# Designing a minibinder against a gammaproteobacterial anhydrase

The target is an anhydrase from Gammaproteobacteria.

Target sequence: MSRCIRSFNGKGPKVADSAYVDESAAVIGDVILKEDSSIWPQVSIRGDLLTITIGKGTNIQDCSTLHTTEYPKDSGQGFALSIGDYVTVGHGVVLHGCEIKNNCLIGMGSIILDGAVVEPWVFLGAGSLVPPVKVLESGYMYLGSPVKKIRPVSEHERQIIRENAEHYIKFKNRYKAQI

Starting binder sequence: SLEEANKMVKEFAKKFEKLFEKNGDTPEDLQIVYMQDMPDHINFYILGKKTGKLYILKVKDGKPVKATKVPD

A model of the two together, with the target as the first chain:
Amino acid sequence: MSRCIRSFNGKGPKVADSAYVDESAAVIGDVILKEDSSIWPQVSIRGDLLTITIGKGTNIQDCSTLHTTEYPKDSGQGFALSIGDYVTVGHGVVLHGCEIKNNCLIGMGSIILDGAVVEPWVFLGAGSLVPPVKVLESGYMYLGSPVKKIRPVSEHERQIIRENAEHYIKFKNRYKAQI
Amino acid sequence: SLEEANKMVKEFAKKFEKLFEKNGDTPEDLQIVYMQDMPDHINFYILGKKTGKLYILKVKDGKPVKATKVPD
């Protein structure tokens, strides 16, 4: 019966057939979940202001919170939330009005704020804070609160990022098969 | 919490102290950067803060079972 996938103000989530949404998650309003994306237990995705888009093969892990900022009220302006393809978002992450490009890994407990841009192939270490409008350069590891650039991501680490996203695609398929 | 998890990882890393020492790190210099849930274990991806090297610590049934250095 009741899925936590519901409309708000006449806008409902657009969920690809191959996407997985755990029954304990909340996905509300103007949200796009693309092919093979997965939303894990107790995630909150609230698209009641601006659009939230989650790309192909991206996983949003347990207890993460996704929201946006609209200012002025009812203007359609502000900070939407856009997440690209094959991104891993670890447990308990807060994503608020930011853009995360393809092939990133976001370590558990991180916070990414309005207007921040995480370019492709960024490895963001656990517990990091990305301040508003900060741009994280493609291909680097960042860590800290607030974040600092640590070093380039190695070829092996790029492989880890890709393989982890693929792991979660296989993992959500096992969950879907039991339902 | 992440703080408690880091303390646990530092304690578990003592079992593999030789690995970290030969690579220029000590258990006290380690920090979790990602936690990968596997069906029957957890892999902690750990940064050696002194060297920038990455390690994987495998934990099964609450016990450290393996540690490896990720190739550069």

All structures and effects described here are computed predictions about the binding interface, not measurements.

Trial 1. Changing the binder's leucine 2 to lysine and aspartate 37 to lysine sharply decreases predicted affinity. Leu2, in the first helix, rests against the target's Ala126, which lysine only grazes. On the first strand, Asp37 hydrogen-bonds to the target's His91, a bond that lysine loses. Either loss could matter, and the starting design remains the incumbent.

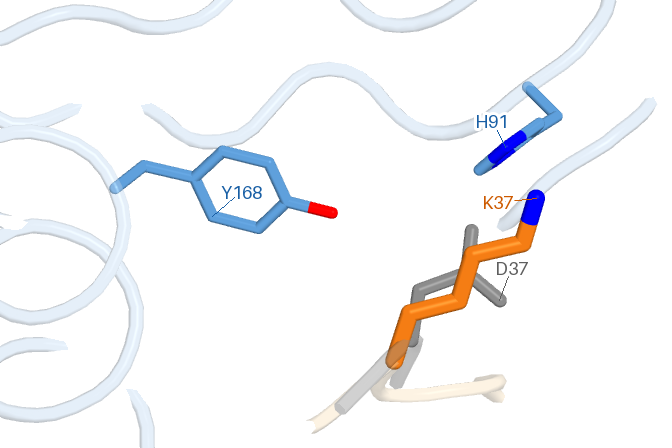
Aspartate 37 to lysine near the target's His91 and Tyr168, with the old side chain gray, the new one orange and target residues blue. In every panel, a dashed line is a polar contact in that particular model; the discussion ignores those that don't recur across predictions.

Trial 2. Tyrosine 45 to glutamine, on the binder's second strand, is predicted to be deleterious and is not kept. Tyrosine lies against the target's Ile160, whereas glutamine merely brushes Ile160 and Phe123. The binder's Leu47 gains contact with the target's Met141, but its Met35 loses the target's His91. A polar amide probably suits this hydrophobic surface poorly.

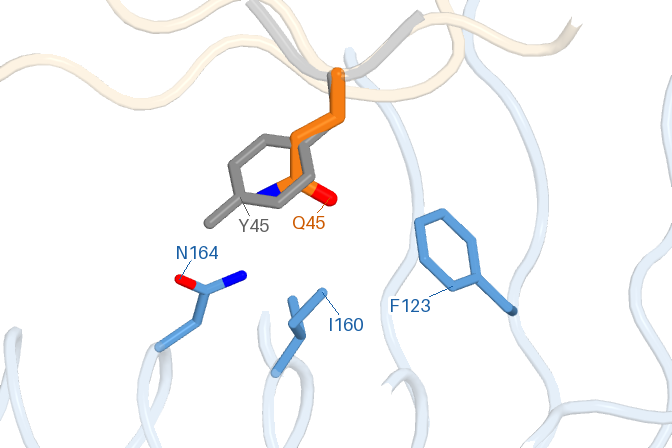
Tyrosine 45 to glutamine, with the target's Phe123, Ile160 and Asn164.

Trial 3. With alanine 5 to lysine, in the binder's first helix, predicted affinity rises. Alanine makes no lasting contact, but lysine reaches the target's Met108. The benefit plausibly comes from the hydrocarbon portion of lysine lying against methionine, since no salt bridge appears. This design becomes the incumbent.

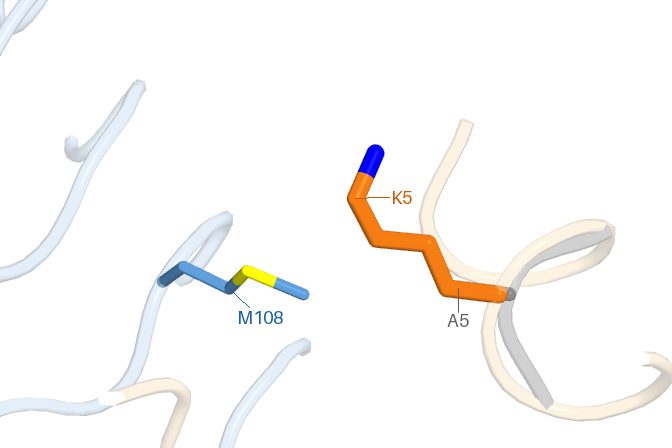
Alanine 5 to lysine beside the target's Met108.

Trial 4. Four substitutions, glutamine 31 to tyrosine, valine 33 to tyrosine, glycine 52 to glutamine and leucine 54 to glutamate, come out far behind in the prediction. On the binder's first strand, Tyr31 packs against the target's Leu143, and Tyr33 trades the target's Gly125 for Met141. On the third strand, Gln52 loses a backbone hydrogen bond to the target's Arg151. Glu54 forms a salt bridge with that arginine but sits near the target's like-charged Glu157. The pose shifts, and the binder's Tyr34 loses contacts with the target's Gln61, Thr88 and Asn164. No single substitution can be blamed, and none is kept.

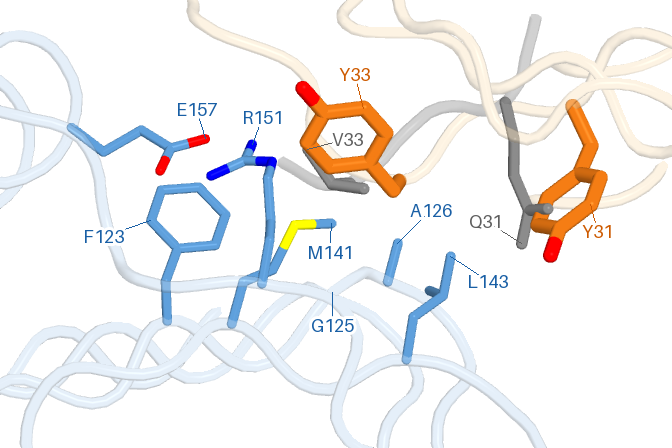
Valine 33 to tyrosine and glutamine 31 to tyrosine, with target residues including Phe123, Met141 and Leu143.

Trial 5. Predicted affinity falls with tyrosine 34 to serine, on the binder's first strand. Tyrosine hydrogen-bonds to the target's Gln61 and Asn164 and packs against Thr88, Leu105, Phe123 and Asn164. Serine retains only the Leu105 and Phe123 contacts, and gains elsewhere do not compensate. The site appears to favor a large ring that carries a hydroxyl out to polar partners, so Tyr34 stays.

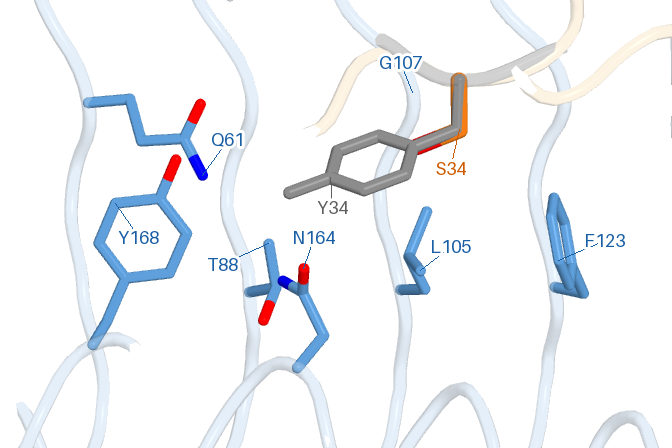
Tyrosine 34 to serine among the target's Gln61, Thr88, Leu105, Phe123 and Asn164.

Trial 6. Combining valine 33 to threonine, tyrosine 34 to asparagine, leucine 54 to tyrosine and aspartate 72 to isoleucine is predicted to be strongly deleterious. No reliable binding arrangement emerges, so the new contacts are unknown. In the incumbent, which stands, Val33 lies against the target's Phe123, Gly125 and Leu143. Making it polar while removing the neighboring ring may undermine the first strand's hold, though the third-strand and terminal substitutions could also contribute.

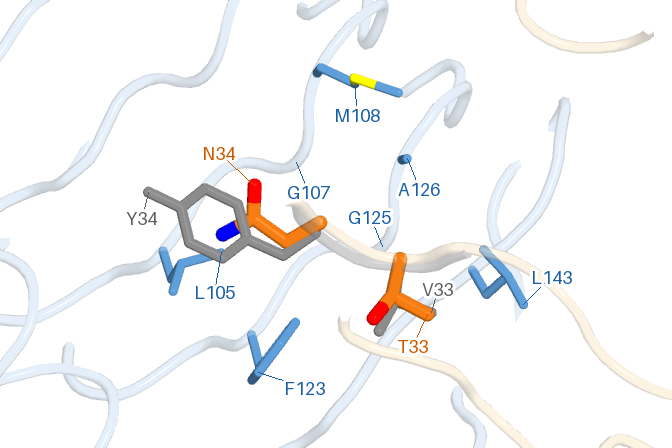
Tyrosine 34 to asparagine and valine 33 to threonine, laid onto the earlier design's pose near the target's Leu105, Phe123 and Leu143.

Trial 7. The binder's first strand takes isoleucine 32 to valine, tyrosine 34 to isoleucine, glutamine 36 to tyrosine and aspartate 37 to phenylalanine, and predicted affinity falls steeply. Again the model cannot place the binder with confidence. The set removes the side chains that hydrogen-bond to the target's Gln61, Asn164 and His91, suggesting that hydrophobic bulk cannot replace this polar network. The incumbent is unchanged.

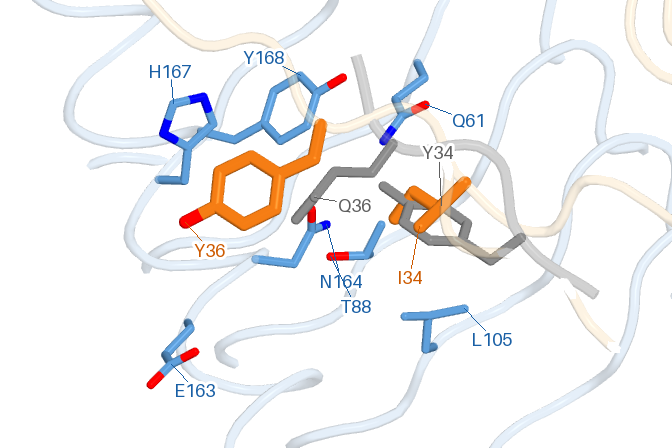
Tyrosine 34 to isoleucine and glutamine 36 to tyrosine, with target residues including Gln61, Thr88 and Asn164.

Trial 8. Leucine 2 to isoleucine, paired with proline 71 to threonine, comes out behind in the prediction. The binder's Ile2 keeps the target's Ala126 and adds Met108. In the terminal loop, Thr71 replaces proline's packing against the target's His156 with hydrogen bonds. These contacts do not explain the decline, and both substitutions are dropped.

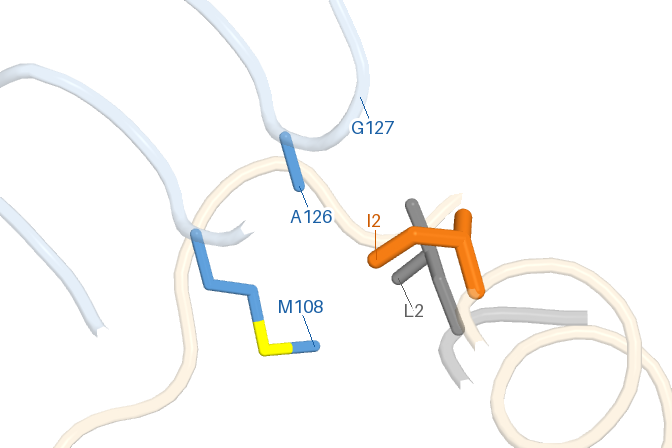
Leucine 2 to isoleucine near the target's Met108, Ala126 and Gly127.

Trial 9. Predicted affinity increases with lysine 22 to glutamate, isoleucine 46 to leucine, glycine 52 to lysine and valine 65 to isoleucine. Of these, only Lys52, on the binder's third strand, holds a steady target contact. It preserves glycine's backbone hydrogen bond to the target's Arg151 and adds packing against Ile150 and Arg151. That is a plausible source of the gain, but the other three may act through the binder's fold. All four enter the incumbent.

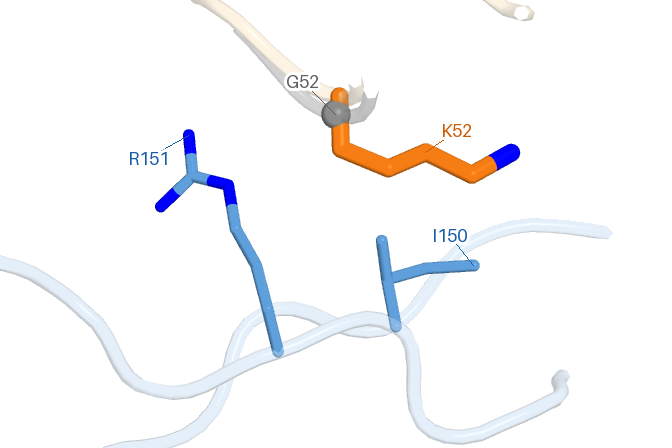
Glycine 52 to lysine beside the target's Ile150 and Arg151.

Trial 10. Together, leucine 2 to alanine, lysine 5 to glutamate, glutamine 31 to isoleucine and leucine 47 to isoleucine greatly decrease predicted affinity. The binder's helix loses its contacts with the target's Ala126 and Met108. On the strands, Ile31 and Ile47 only skim the target's Leu143 and Met141, where their predecessors packed, and Tyr34 loses the target's Phe123. Shorter or differently branched side chains seem to reach these surfaces less well. The set is discarded.

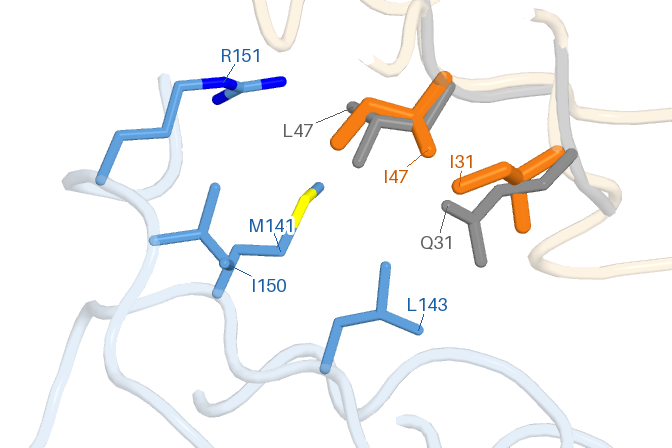
Leucine 47 to isoleucine and glutamine 31 to isoleucine, with the target's Met141, Leu143, Ile150 and Arg151.

Trial 11. Methionine 38 to threonine, at the end of the binder's first strand, is predicted to be neutral. Threonine keeps little of methionine's contact with the target's His167, and the binder's Asp37 loses its hydrogen bond to the target's His91. New packing between the binder's Pro39 and the target's Phe171 may offset these losses. The incumbent retains Met38.

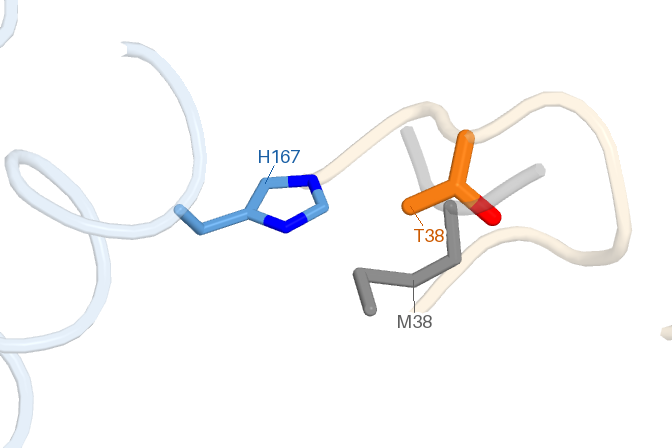
Methionine 38 to threonine beside the target's His167.

Trial 12. A variant with leucine 2 to isoleucine, tyrosine 34 to glutamate, proline 39 to arginine and lysine 52 to arginine comes out far behind in the prediction. Glu34 hydrogen-bonds to the backbone of the target's Met108 but gives up tyrosine's bonds and puts a charge against Leu105 and Phe123. Arg39, in a binder loop, packs against the target's Phe171 and Arg174, bringing two positive charges together. The binder's Ile2 and Lys5 lose contact, while Arg52 keeps most of lysine's interactions. The awkwardly placed charges may contribute, and nothing is carried forward.

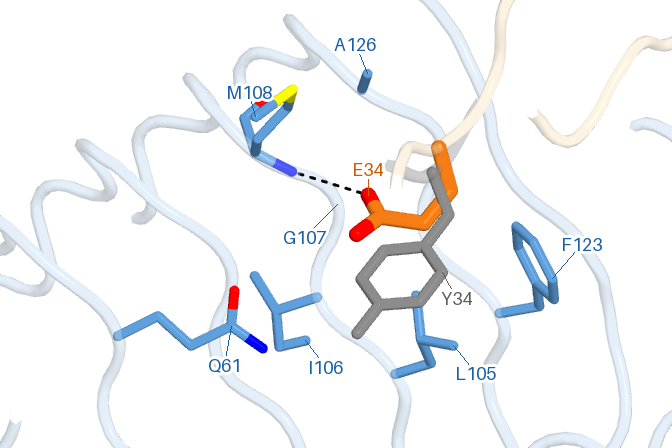
Tyrosine 34 to glutamate, with target residues including Gln61, Leu105, Met108 and Phe123.

Trial 13. Tyrosine 45 to leucine with leucine 54 to methionine is predicted to be beneficial. The old side chains, on the binder's second and third strands, contact the target's Ile160 and Glu157, respectively. Both new ones converge on the target's Phe123, whose ring is likely a better partner for hydrophobic groups. Their separate contributions are unknown, and the pair joins the incumbent.

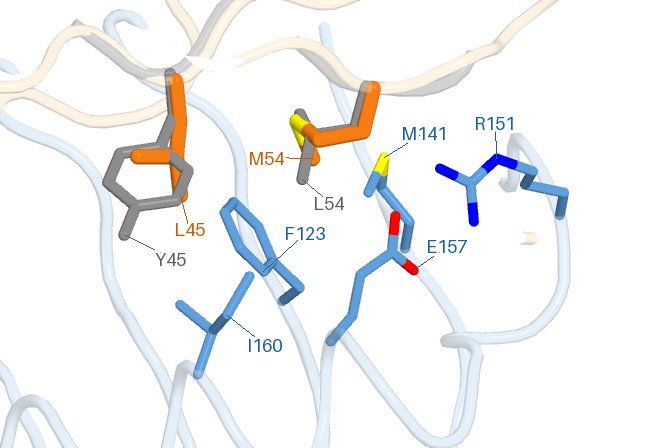
Leucine 54 to methionine and tyrosine 45 to leucine, with target residues including Phe123, Glu157 and Ile160.

Trial 14. Predicted affinity decreases with glutamine 31 to histidine and leucine 45 to methionine. The binder's His31 still meets the target's Leu143, and Met45 reaches the target's Ile160 as well as Phe123. The only evident loss, between the binder's Met35 and the target's His91, also occurs in trial 2, but it may not be the cause. The incumbent stands.

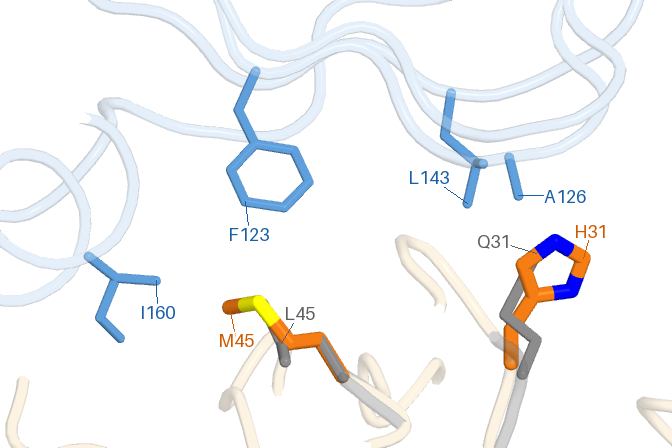
Leucine 45 to methionine and glutamine 31 to histidine, with the target's Phe123, Ala126, Leu143 and Ile160.

Trial 15. Changing leucine 2 to phenylalanine and leucine 47 to phenylalanine lowers predicted affinity. Both rings touch more of the target: Phe2 adds Met108, and Phe47 adds Leu143 and Ile150. However, the binder's Tyr34 loses the target's Phe123, so the extra bulk may disturb the central fit. Both leucines stay.

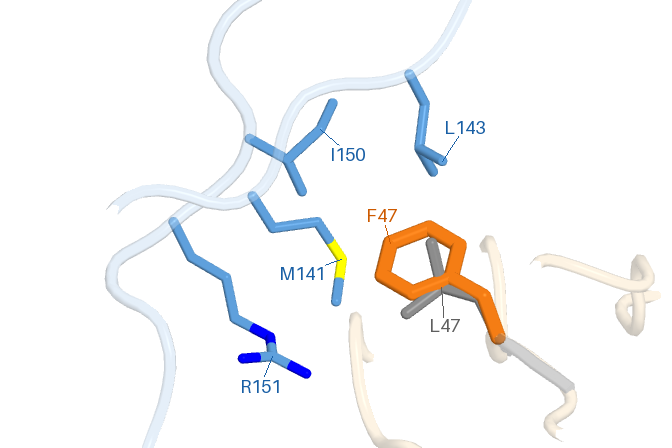
Leucine 47 to phenylalanine among the target's Met141, Leu143, Ile150 and Arg151.

Trial 16. With lysine 7 to glutamate, leucine 30 to methionine, lysine 52 to glycine and methionine 54 to leucine, predicted affinity falls. Binder positions 7 and 30 have no lasting target contact before or after. Gly52 keeps its backbone bond but loses the target's Ile150, and Leu54 returns from the target's Phe123 to Glu157. The binder's Lys5 also leaves the target's Met108. The result is consistent with useful packing by Lys52 and Met54, without isolating either, and the set is rejected.

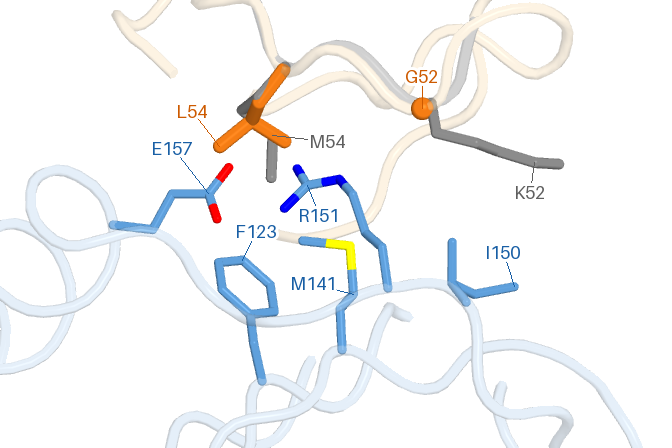
Methionine 54 to leucine and lysine 52 to glycine, with target residues including Phe123, Ile150, Arg151 and Glu157.

The best design is the incumbent from trial 13, which also carries the substitutions of trials 3 and 9. It comes out far ahead of the start in the prediction, with a confidently modelled interface.

Final binder sequence: SLEEKNKMVKEFAKKFEKLFEENGDTPEDLQIVYMQDMPDHINFLLLGKKTKKMYILKVKDGKPIKATKVPD

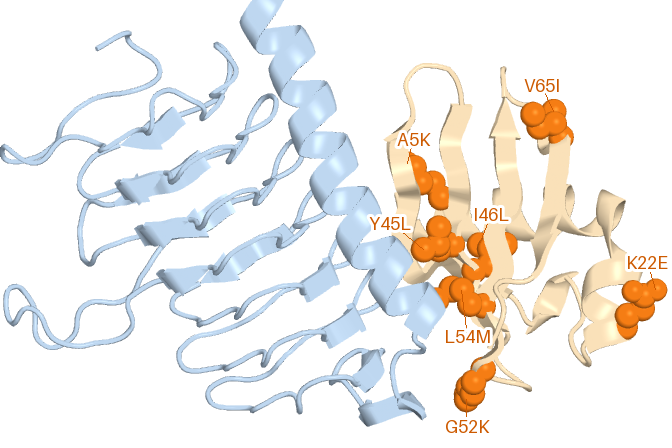
The final complex, with the target pale blue, the binder pale orange and side chains that differ from the start as orange spheres.

The predictions favor a binder anchored by its first strand. Val33 offers compact hydrophobic packing and a backbone hydrogen bond to the target's Ala126, while Tyr34 supplies both a ring and hydrogen bonds to the target's Gln61 and Asn164. Next along the binder, Met35 covers the target's His91 and Met108, and the polar Gln36 and Asp37 bond to the target's Asn164 and His91. Position 38 tolerates threonine.

Around this strand, the predictions favor aliphatic side chains: the binder's Leu45 and Met54 on the target's Phe123, Leu47 on its Met141, and Leu2 on its Ala126. Lysines at binder positions 5 and 52 provide the reach to meet the target's Met108 and Ile150. They disfavor replacing Tyr34 or putting glutamine at 45. Less certainly, since the evidence comes from combined substitutions, they also disfavor aromatic bulk at 2 and 47 and placing like charges near the target's Glu157 or Arg174.